# Shaping a nanobody against a Fido domain protein

The target is a Fido domain-containing protein. The site in question is a largely hydrophobic patch of helices, bordered by loops and charged side chains.

Target sequence: MSTDREIVWLTSDLVQAFHAQQLKLFGGPPGIRDEGALESALGRPVNRVAYAEEAEVDLAELAAAYAFGIAKNHPFIDGNKRAALLALVTFLGLNDLDFLADEAEAVVMIRSLAAGEIDESGLTRWIRDNWPA

Starting nanobody: EVQLVESGGGLVQPGGSLRLSCAASGSFKDFDILAWYRQAPGKGRELVAGIFFGGDTVYADSVKGRFTISRDNAKNTLYLQMNSLRPEDTAVYYCAFLRPPSLDVPGRTYWGQGTLVTVSS

Modelled complex:
Amino acid sequence: MSTDREIVWLTSDLVQAFHAQQLKLFGGPPGIRDEGALESALGRPVNRVAYAEEAEVDLAELAAAYAFGIAKNHPFIDGNKRAALLALVTFLGLNDLDFLADEAEAVVMIRSLAAGEIDESGLTRWIRDNWPA
Amino acid sequence: EVQLVESGGGLVQPGGSLRLSCAASGSFKDFDILAWYRQAPGKGRELVAGIFFGGDTVYADSVKGRFTISRDNAKNTLYLQMNSLRPEDTAVYYCAFLRPPSLDVPGRTYWGQGTLVTVSS
Repeated sequence: MSTDREIVWLTSDLVQAFHAQQLKLFGGPPGIRDEGALESALGRPVNRVAYAEEAEVDLAELAAAYAFGIAKNHPFIDGNKRAALLALVTFLGLNDLDFLADEAEAVVMIRSLAAGEIDESGLTRWIRDNWPA
Repeated sequence: EVQLVESGGGLVQPGGSLRLSCAASGSFKDFDILAWYRQAPGKGRELVAGIFFGGDTVYADSVKGRFTISRDNAKNTLYLQMNSLRPEDTAVYYCAFLRPPSLDVPGRTYWGQGTLVTVSS
């Protein structure tokens, strides 16, 4: 109940920074393909809260919204799926939710989301299934 | 388990400077990013600055040019040098150590208890 009021949001600066780190580790061309696409993706969960009653805010839904927005909007030239995954797990961690998903499974889930094989609700359910009760 | 303890907060006049420290009970090597967040009364926590294991940094627009994040790996201590302080910098400052998940280790953020910085008249 009380922790939903104090959501720690991701910022564009942080998302760009950890995306750049991912490219250093795994390779790929750097840069933002579409800044508006990044702003839109990062606004998605904020807008979700703005249109909902405060008592109905679900952190798993917000994490999934981050991942969906980045995976579908393709704001970066490369590494969008990795950025989507990191946005999801970083958001949950910043909000004191220990996310225990297997990394390989998480990669598969993000690939499936990007391919349209699962929807945002499906990702949300998967996140709920993989954190402590 | 990592414990984080912030220090260096206090009351300072506008235009003044403070240096915050965050002492960690363990090694920094397990973390992708070490960061400072702040929370003003009635507002959410916001990123101030972060430093990655490799040394790259990130800053909020509101503090660029005034604040500098740094670390001392030998002392397991993260620092925030805050110059040209303004009343809107008044907040509780938290250090945060972020570890992304890996195959056998869950992702986790460790938070300190916070240190108060007041920039007043």

Every structure here is modelled, and every effect on binding comes from calculation rather than experiment. Numbering runs sequentially along each chain, not by an antibody scheme.

Initially, the nanobody's CDR2 loop meets the target helix spanning Asp13 to Leu25, while CDR3 lies along the helix bearing Val89 to Leu94 and the loop beyond it. Each candidate makes swaps in the reference, the best nanobody so far.

## CDR2, CDR3 and the helices they face

With isoleucine in place of Leu98, the interface is predicted to become weaker. Both side chains rest against target Leu94. Elsewhere, new hydrogen bonds form but binder Arg45 approaches the like-charged target Arg5, so the contacts offer no clear explanation.

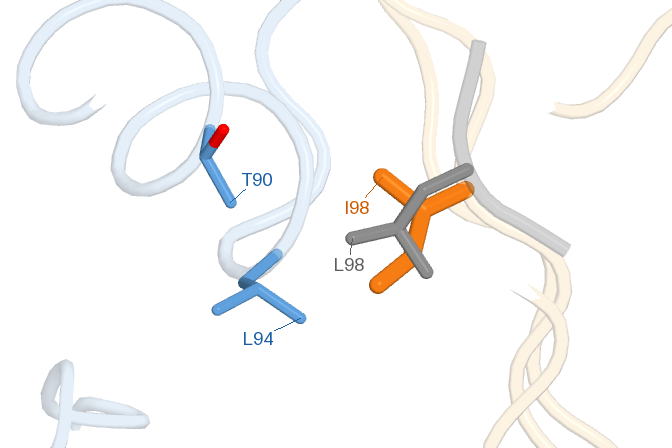
Isoleucine in place of Leu98 near target Thr90 and Leu94, with the old side chain gray, the new one orange and target residues blue. Dashes in these pictures mark polar contacts in a single prediction; the text counts only contacts that most of the models share.

Next is the binder carrying histidine in place of Phe52, glutamate in place of Pro101 and alanine in place of Ser102, which falls far short of the reference in predicted binding. No reliable bound structure emerges. Phe52 had covered target Ala17, Phe18 and Gln21, and Pro101 target Val89, so more polar replacements may suit these surfaces poorly.

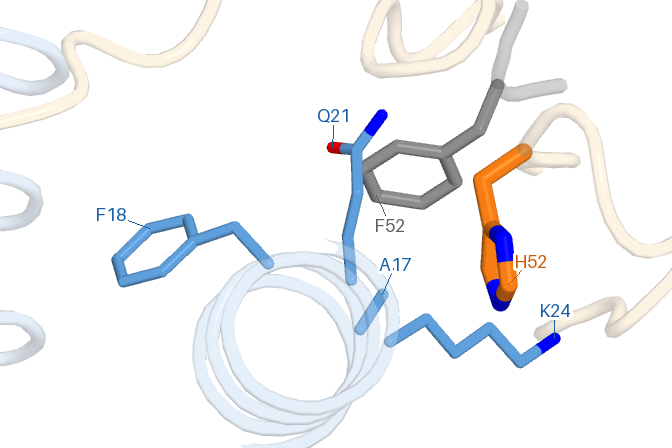
Histidine in place of Phe52, with target Ala17, Phe18, Gln21 and Lys24.

The candidate with tyrosine in place of Asp56, isoleucine in place of Val58 and valine in place of Pro100 looks like a large step backward in the calculations. Its placement is uncertain. Asp56 had a hydrogen bond to target Gln21 and a salt bridge to target Lys24, and losing that charge is one possible cause.

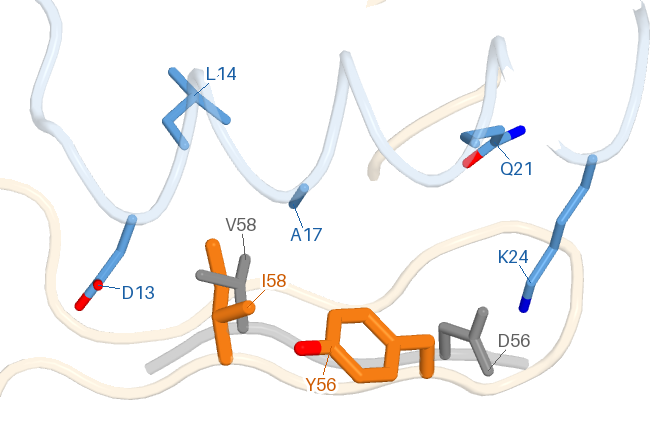
Isoleucine in place of Val58 and tyrosine in place of Asp56, with target Asp13, Ala17, Gln21 and Lys24.

Following swaps to phenylalanine in place of Tyr59, tyrosine in place of Leu103 and histidine in place of Thr109, the modelled complex is less stable. His109 keeps the hydrogen bond to target Gly93 but leaves Leu94 for the neighboring target loop. Binder Arg108 loses its salt bridge to target Asp98, and these losses may outweigh the hydrogen bonds gained elsewhere.

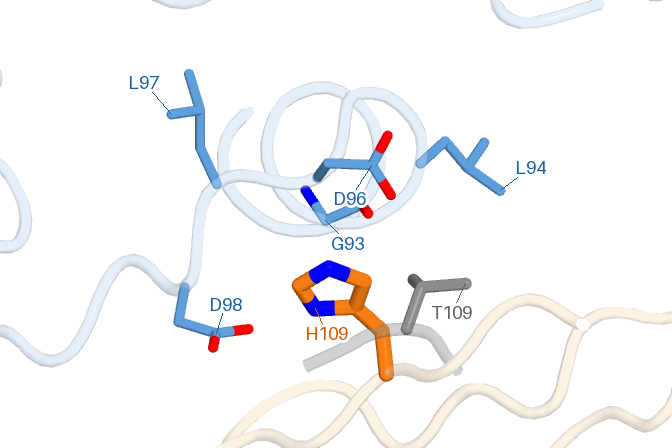
Histidine in place of Thr109, with target Gly93, Leu94 and Asp96 to Asp98.

The calculations indicate that leucine in place of Phe52, glutamate in place of Asp56 and isoleucine in place of Thr109 strongly disfavor complex formation. There is no dependable structure to inspect. All three original residues touched the target, so the blame cannot be assigned.

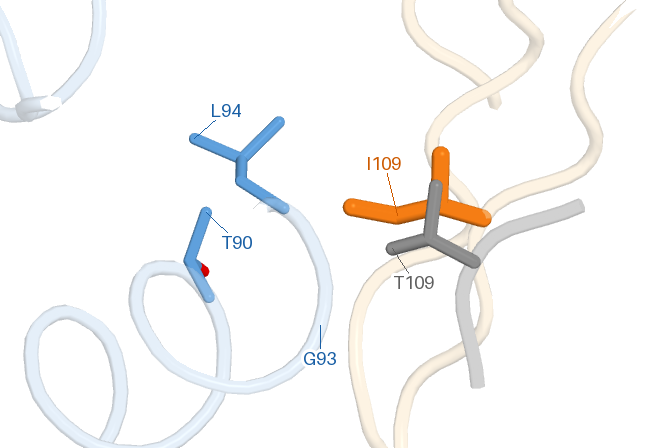
Isoleucine in place of Thr109, with target Thr90, Gly93 and Leu94.

Consider leucine in place of Gly107. Relative to the reference, predicted affinity is about unchanged. Leucine settles against target Val89, Thr90 and Gly93, but glycine's backbone hydrogen bond to target Phe99 goes, as does the bond from binder Trp111 to target Asp96. The trade seems even, and the starting design remains the reference.

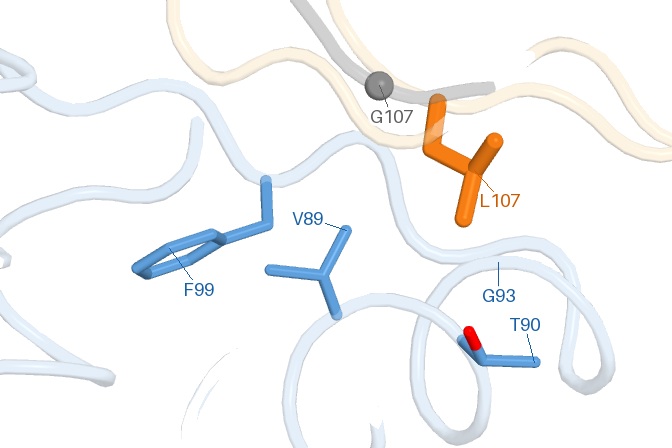
Leucine in place of Gly107, with target Val89, Thr90, Gly93 and Phe99.

## Around target Phe18 and Leu94

With glutamate in place of Phe52, methionine in place of Val58 and phenylalanine in place of Pro106, the interface is expected to weaken. The binder shifts, and Phe106 reaches target Val89, Phe99 and Ala101. Glu52, however, only grazes its helix, and the binder's framework loses contacts with target Leu14 and Leu94, apparently too high a price.

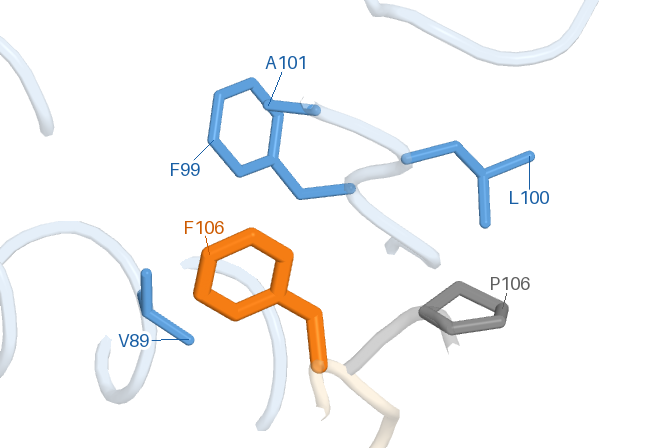
Phenylalanine in place of Pro106, with target Val89, Phe99, Leu100 and Ala101.

Here is the binder carrying only histidine in place of Phe52, which is predicted to bind far worse than the reference. This swap alone leaves no trustworthy bound arrangement. Histidine's smaller, more polar ring probably cannot replace a phenyl ring against target Ala17, Phe18 and Gln21.

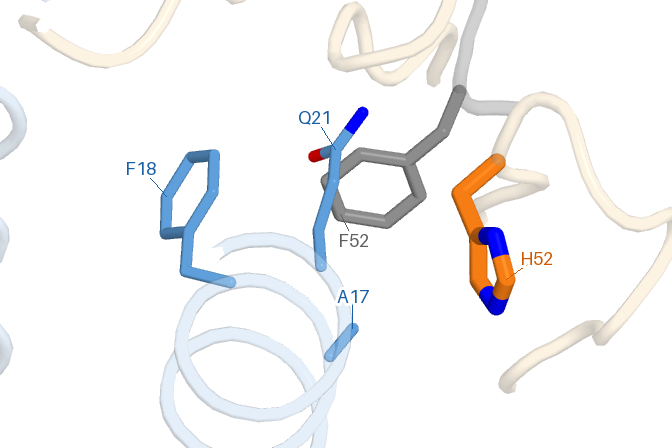
Histidine in place of Phe52, with target Ala17, Phe18 and Gln21.

The candidate with leucine in place of Ile33, leucine in place of Val105 and valine in place of Thr109 looks like an improvement in predicted binding. In CDR1, Leu33 meets target Phe18, where isoleucine only brushed target Leu14. Val109 gives up threonine's hydrogen bond but, being similar in shape, stays against target Gly93 and Leu94. Leu105 makes no lasting contact. The added hydrophobic contact may explain the gain, though no swap is isolated, and all three enter the reference.

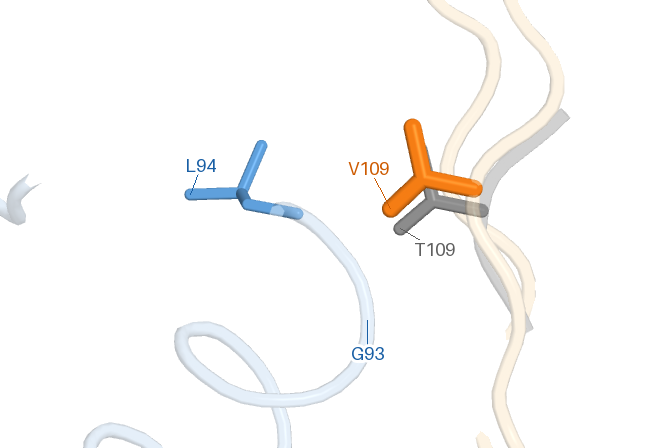
Valine in place of Thr109, with target Gly93 and Leu94.

Following swaps to proline in place of Val58, isoleucine in place of Leu98 and lysine in place of Gly107, the computed complex is less stable. Ile98 reaches target Phe18, but Pro58 loses valine's fit against target Asp13 and Ala17. The binder shifts and its Phe52 and Asp56 both release target Gln21, suggesting that a loosened CDR2 is the cost.

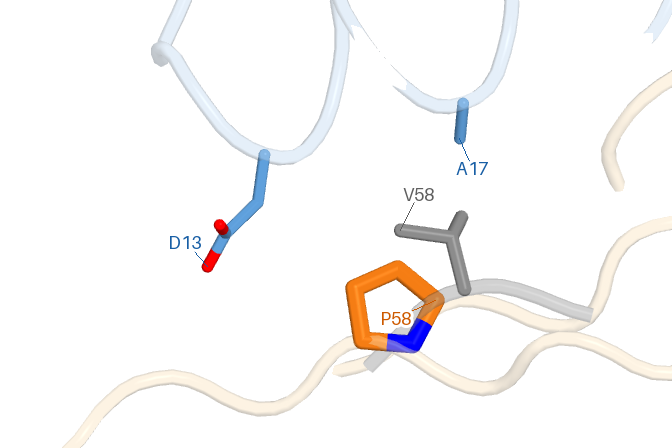
Proline in place of Val58, with target Asp13 and Ala17.

## Along CDR3

By calculation, leucine in place of Pro106, glutamine in place of Arg108 and arginine in place of Val109 strongly disfavor the complex. The binder cannot be placed with confidence. Glutamine cannot keep the salt bridge to target Asp98, and a long, charged arginine may fit poorly where valine lay against target Gly93 and Leu94.

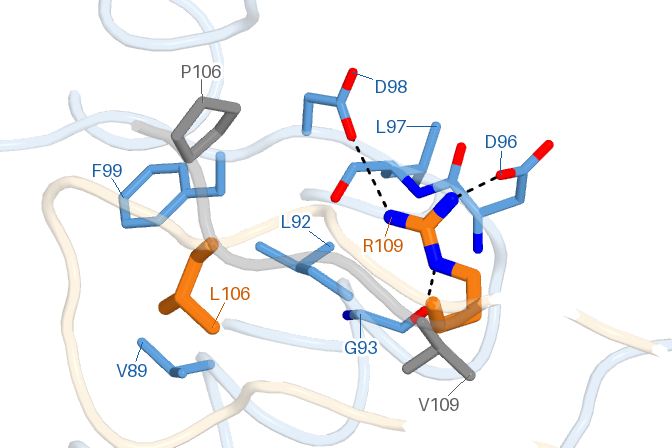
Arginine in place of Val109 and leucine in place of Pro106, with target Val89, Gly93, Asp98 and Phe99.

Take isoleucine in place of Leu98, phenylalanine in place of Leu103 and isoleucine in place of Leu105. Predicted affinity is lower than for the reference. Ile98 only skims the target, Ile105 stays clear, and Phe103 gains a backbone hydrogen bond to target Glu103. These contacts do not explain the decline.

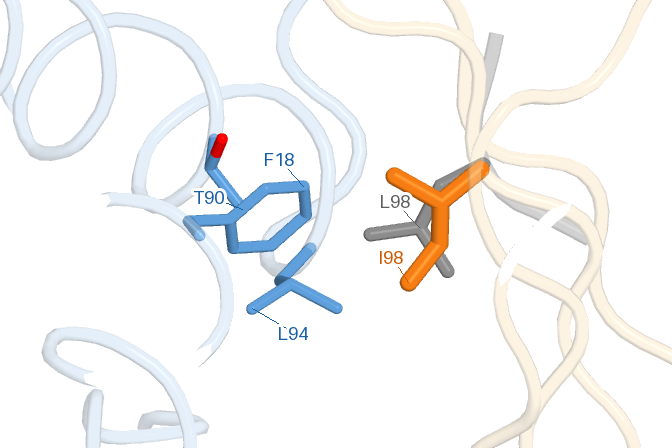
Isoleucine in place of Leu98, with target Phe18, Thr90 and Leu94.

With aspartate in place of Tyr59, proline in place of Leu98 and glutamine in place of Leu105, the modelled interface becomes much weaker. Little changes beyond the loss of Leu98's light contact with target Phe18, Thr90 and Leu94. Proline might distort the base of CDR3, but that is conjecture.

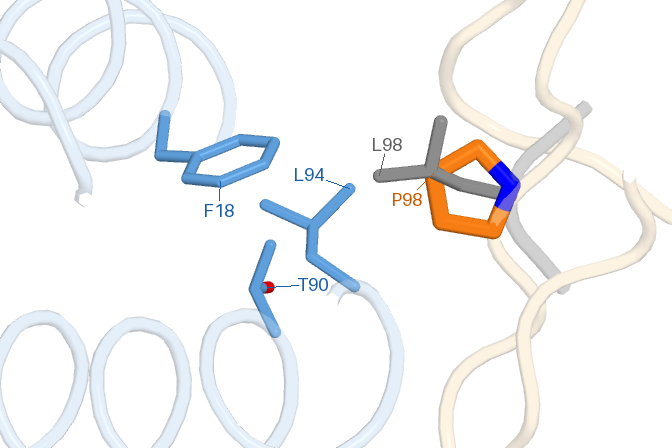
Proline in place of Leu98, with target Phe18, Thr90 and Leu94.

Now comes the binder carrying isoleucine in place of Phe28, phenylalanine in place of Lys29 and valine in place of Leu105, which roughly matches the reference in predicted binding. Neither CDR1 position engages the target steadily, and Val105 merely brushes target Leu100, which probably explains the tie. The swaps are not kept.

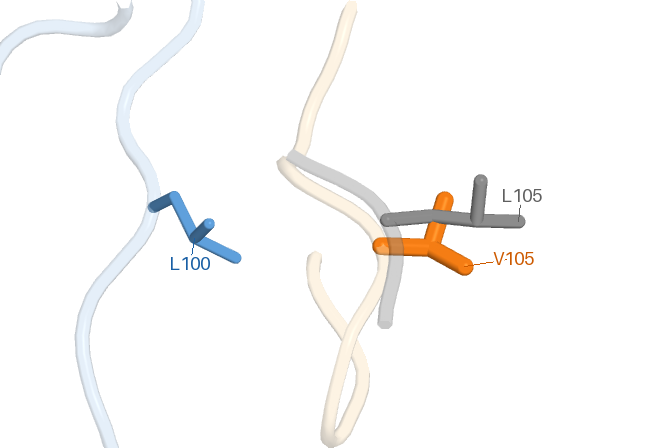
Valine in place of Leu105, with target Leu100.

The candidate with leucine in place of Pro101 looks like an improvement in the calculations. Proline rested on target Val89, whereas leucine reaches target Leu86. Binder Pro100 also settles onto target Phe18, and binder Leu98 onto target Leu94. A longer hydrophobic side chain on a freer backbone may seat the loop better between the helices. This becomes the reference.

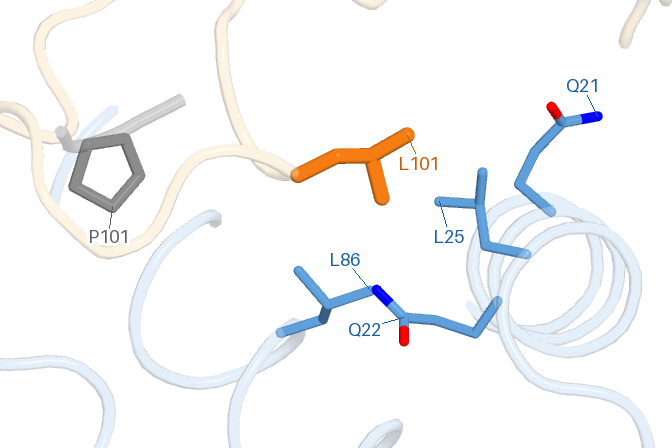
Leucine in place of Pro101, with the old binder laid onto the new pose, near target Gln21, Gln22, Leu25 and Leu86.

Following swaps to serine in place of Phe52, methionine in place of Leu105 and tyrosine in place of Gly107, the complex is predicted to be far less stable. Tyr107 lies against target Val89 and hydrogen-bonds to target Thr90. But little Ser52 hardly reaches its helix, the binder shifts, and its Asp56 loses target Gln21. The missing phenyl ring is again a likely cause.

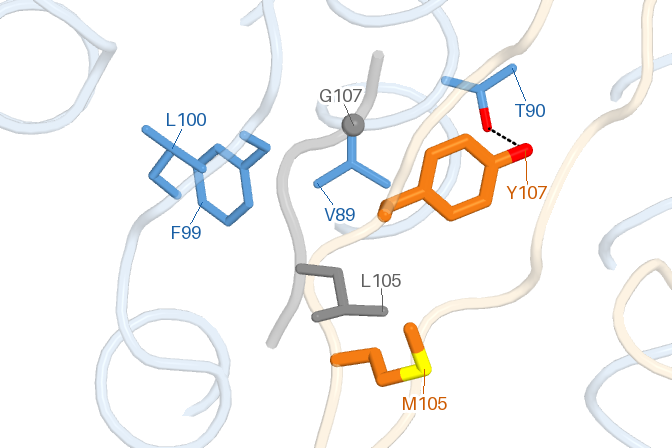
Tyrosine in place of Gly107 and methionine in place of Leu105, with target Val89, Thr90, Phe99 and Leu100.

The calculations indicate that serine in place of Lys29, proline in place of Asp104 and leucine in place of Gly107 favor complex formation. Pro104 removes a negative charge near target Glu103, Leu107 covers target Val89, Thr90 and Gly93, and Ser29 makes no steady contact. Binder Lys64 also gains a salt bridge to target Asp13. Leu107 alone was neutral in the starting design, so the gain may reflect reduced repulsion or swaps working together. All three are kept.

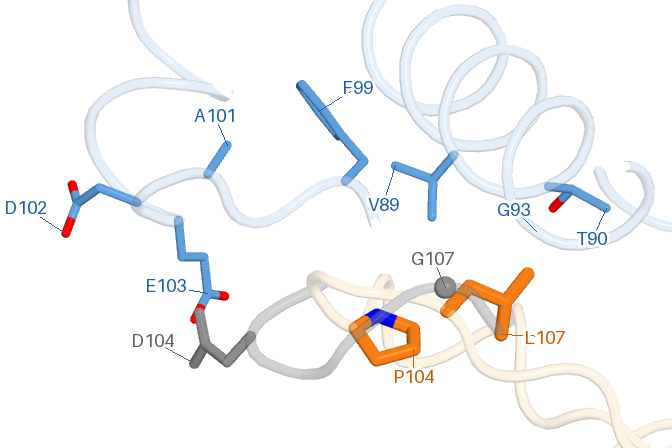
Leucine in place of Gly107 and proline in place of Asp104, with target Val89, Thr90, Gly93 and Glu103.

## The whole interface

That candidate is the best overall, with far better predicted binding than the start. It carries Ser29, Leu33, Leu101, Pro104, Leu105, Leu107 and Val109.

Final nanobody: EVQLVESGGGLVQPGGSLRLSCAASGSFSDFDLLAWYRQAPGKGRELVAGIFFGGDTVYADSVKGRFTISRDNAKNTLYLQMNSLRPEDTAVYYCAFLRPLSLPLPLRVYWGQGTLVTVSS

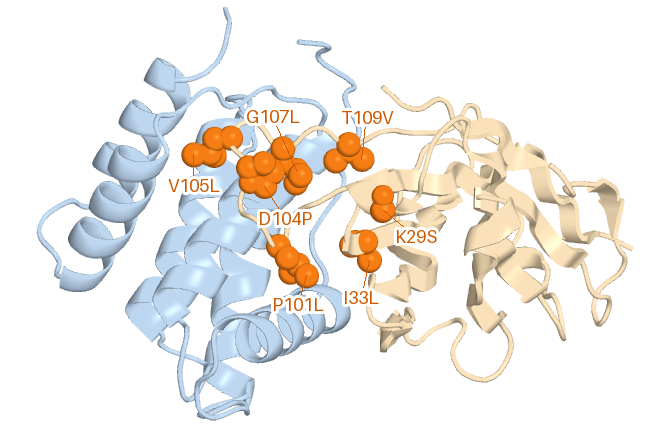
The final complex, with the target pale blue, the binder pale orange and side chains that differ from the start as orange spheres.

Against the helix bearing target Phe18, the predictions favor phenylalanine at binder position 52, supported by Leu33 and Val58, with Asp56 pairing with target Gln21 and Lys24. In CDR3 they favor leucine at 101, which ends up against target Gln21 and Leu25. With less certainty about each residue, they favor a hydrophobic run of Leu103, Leu105, Leu107 and compact Val109 along the target helix from Leu85 to Leu94. The binder's framework completes the interface, with aromatic Tyr37 and Trp111 on target Leu94.

The predictions argue against smaller or polar side chains at binder position 52 and against isoleucine at 98. More tentatively, since these swaps came in groups, they discourage proline at 58 or 98, bulky residues at 109, and a negative charge at 104 beside target Glu103.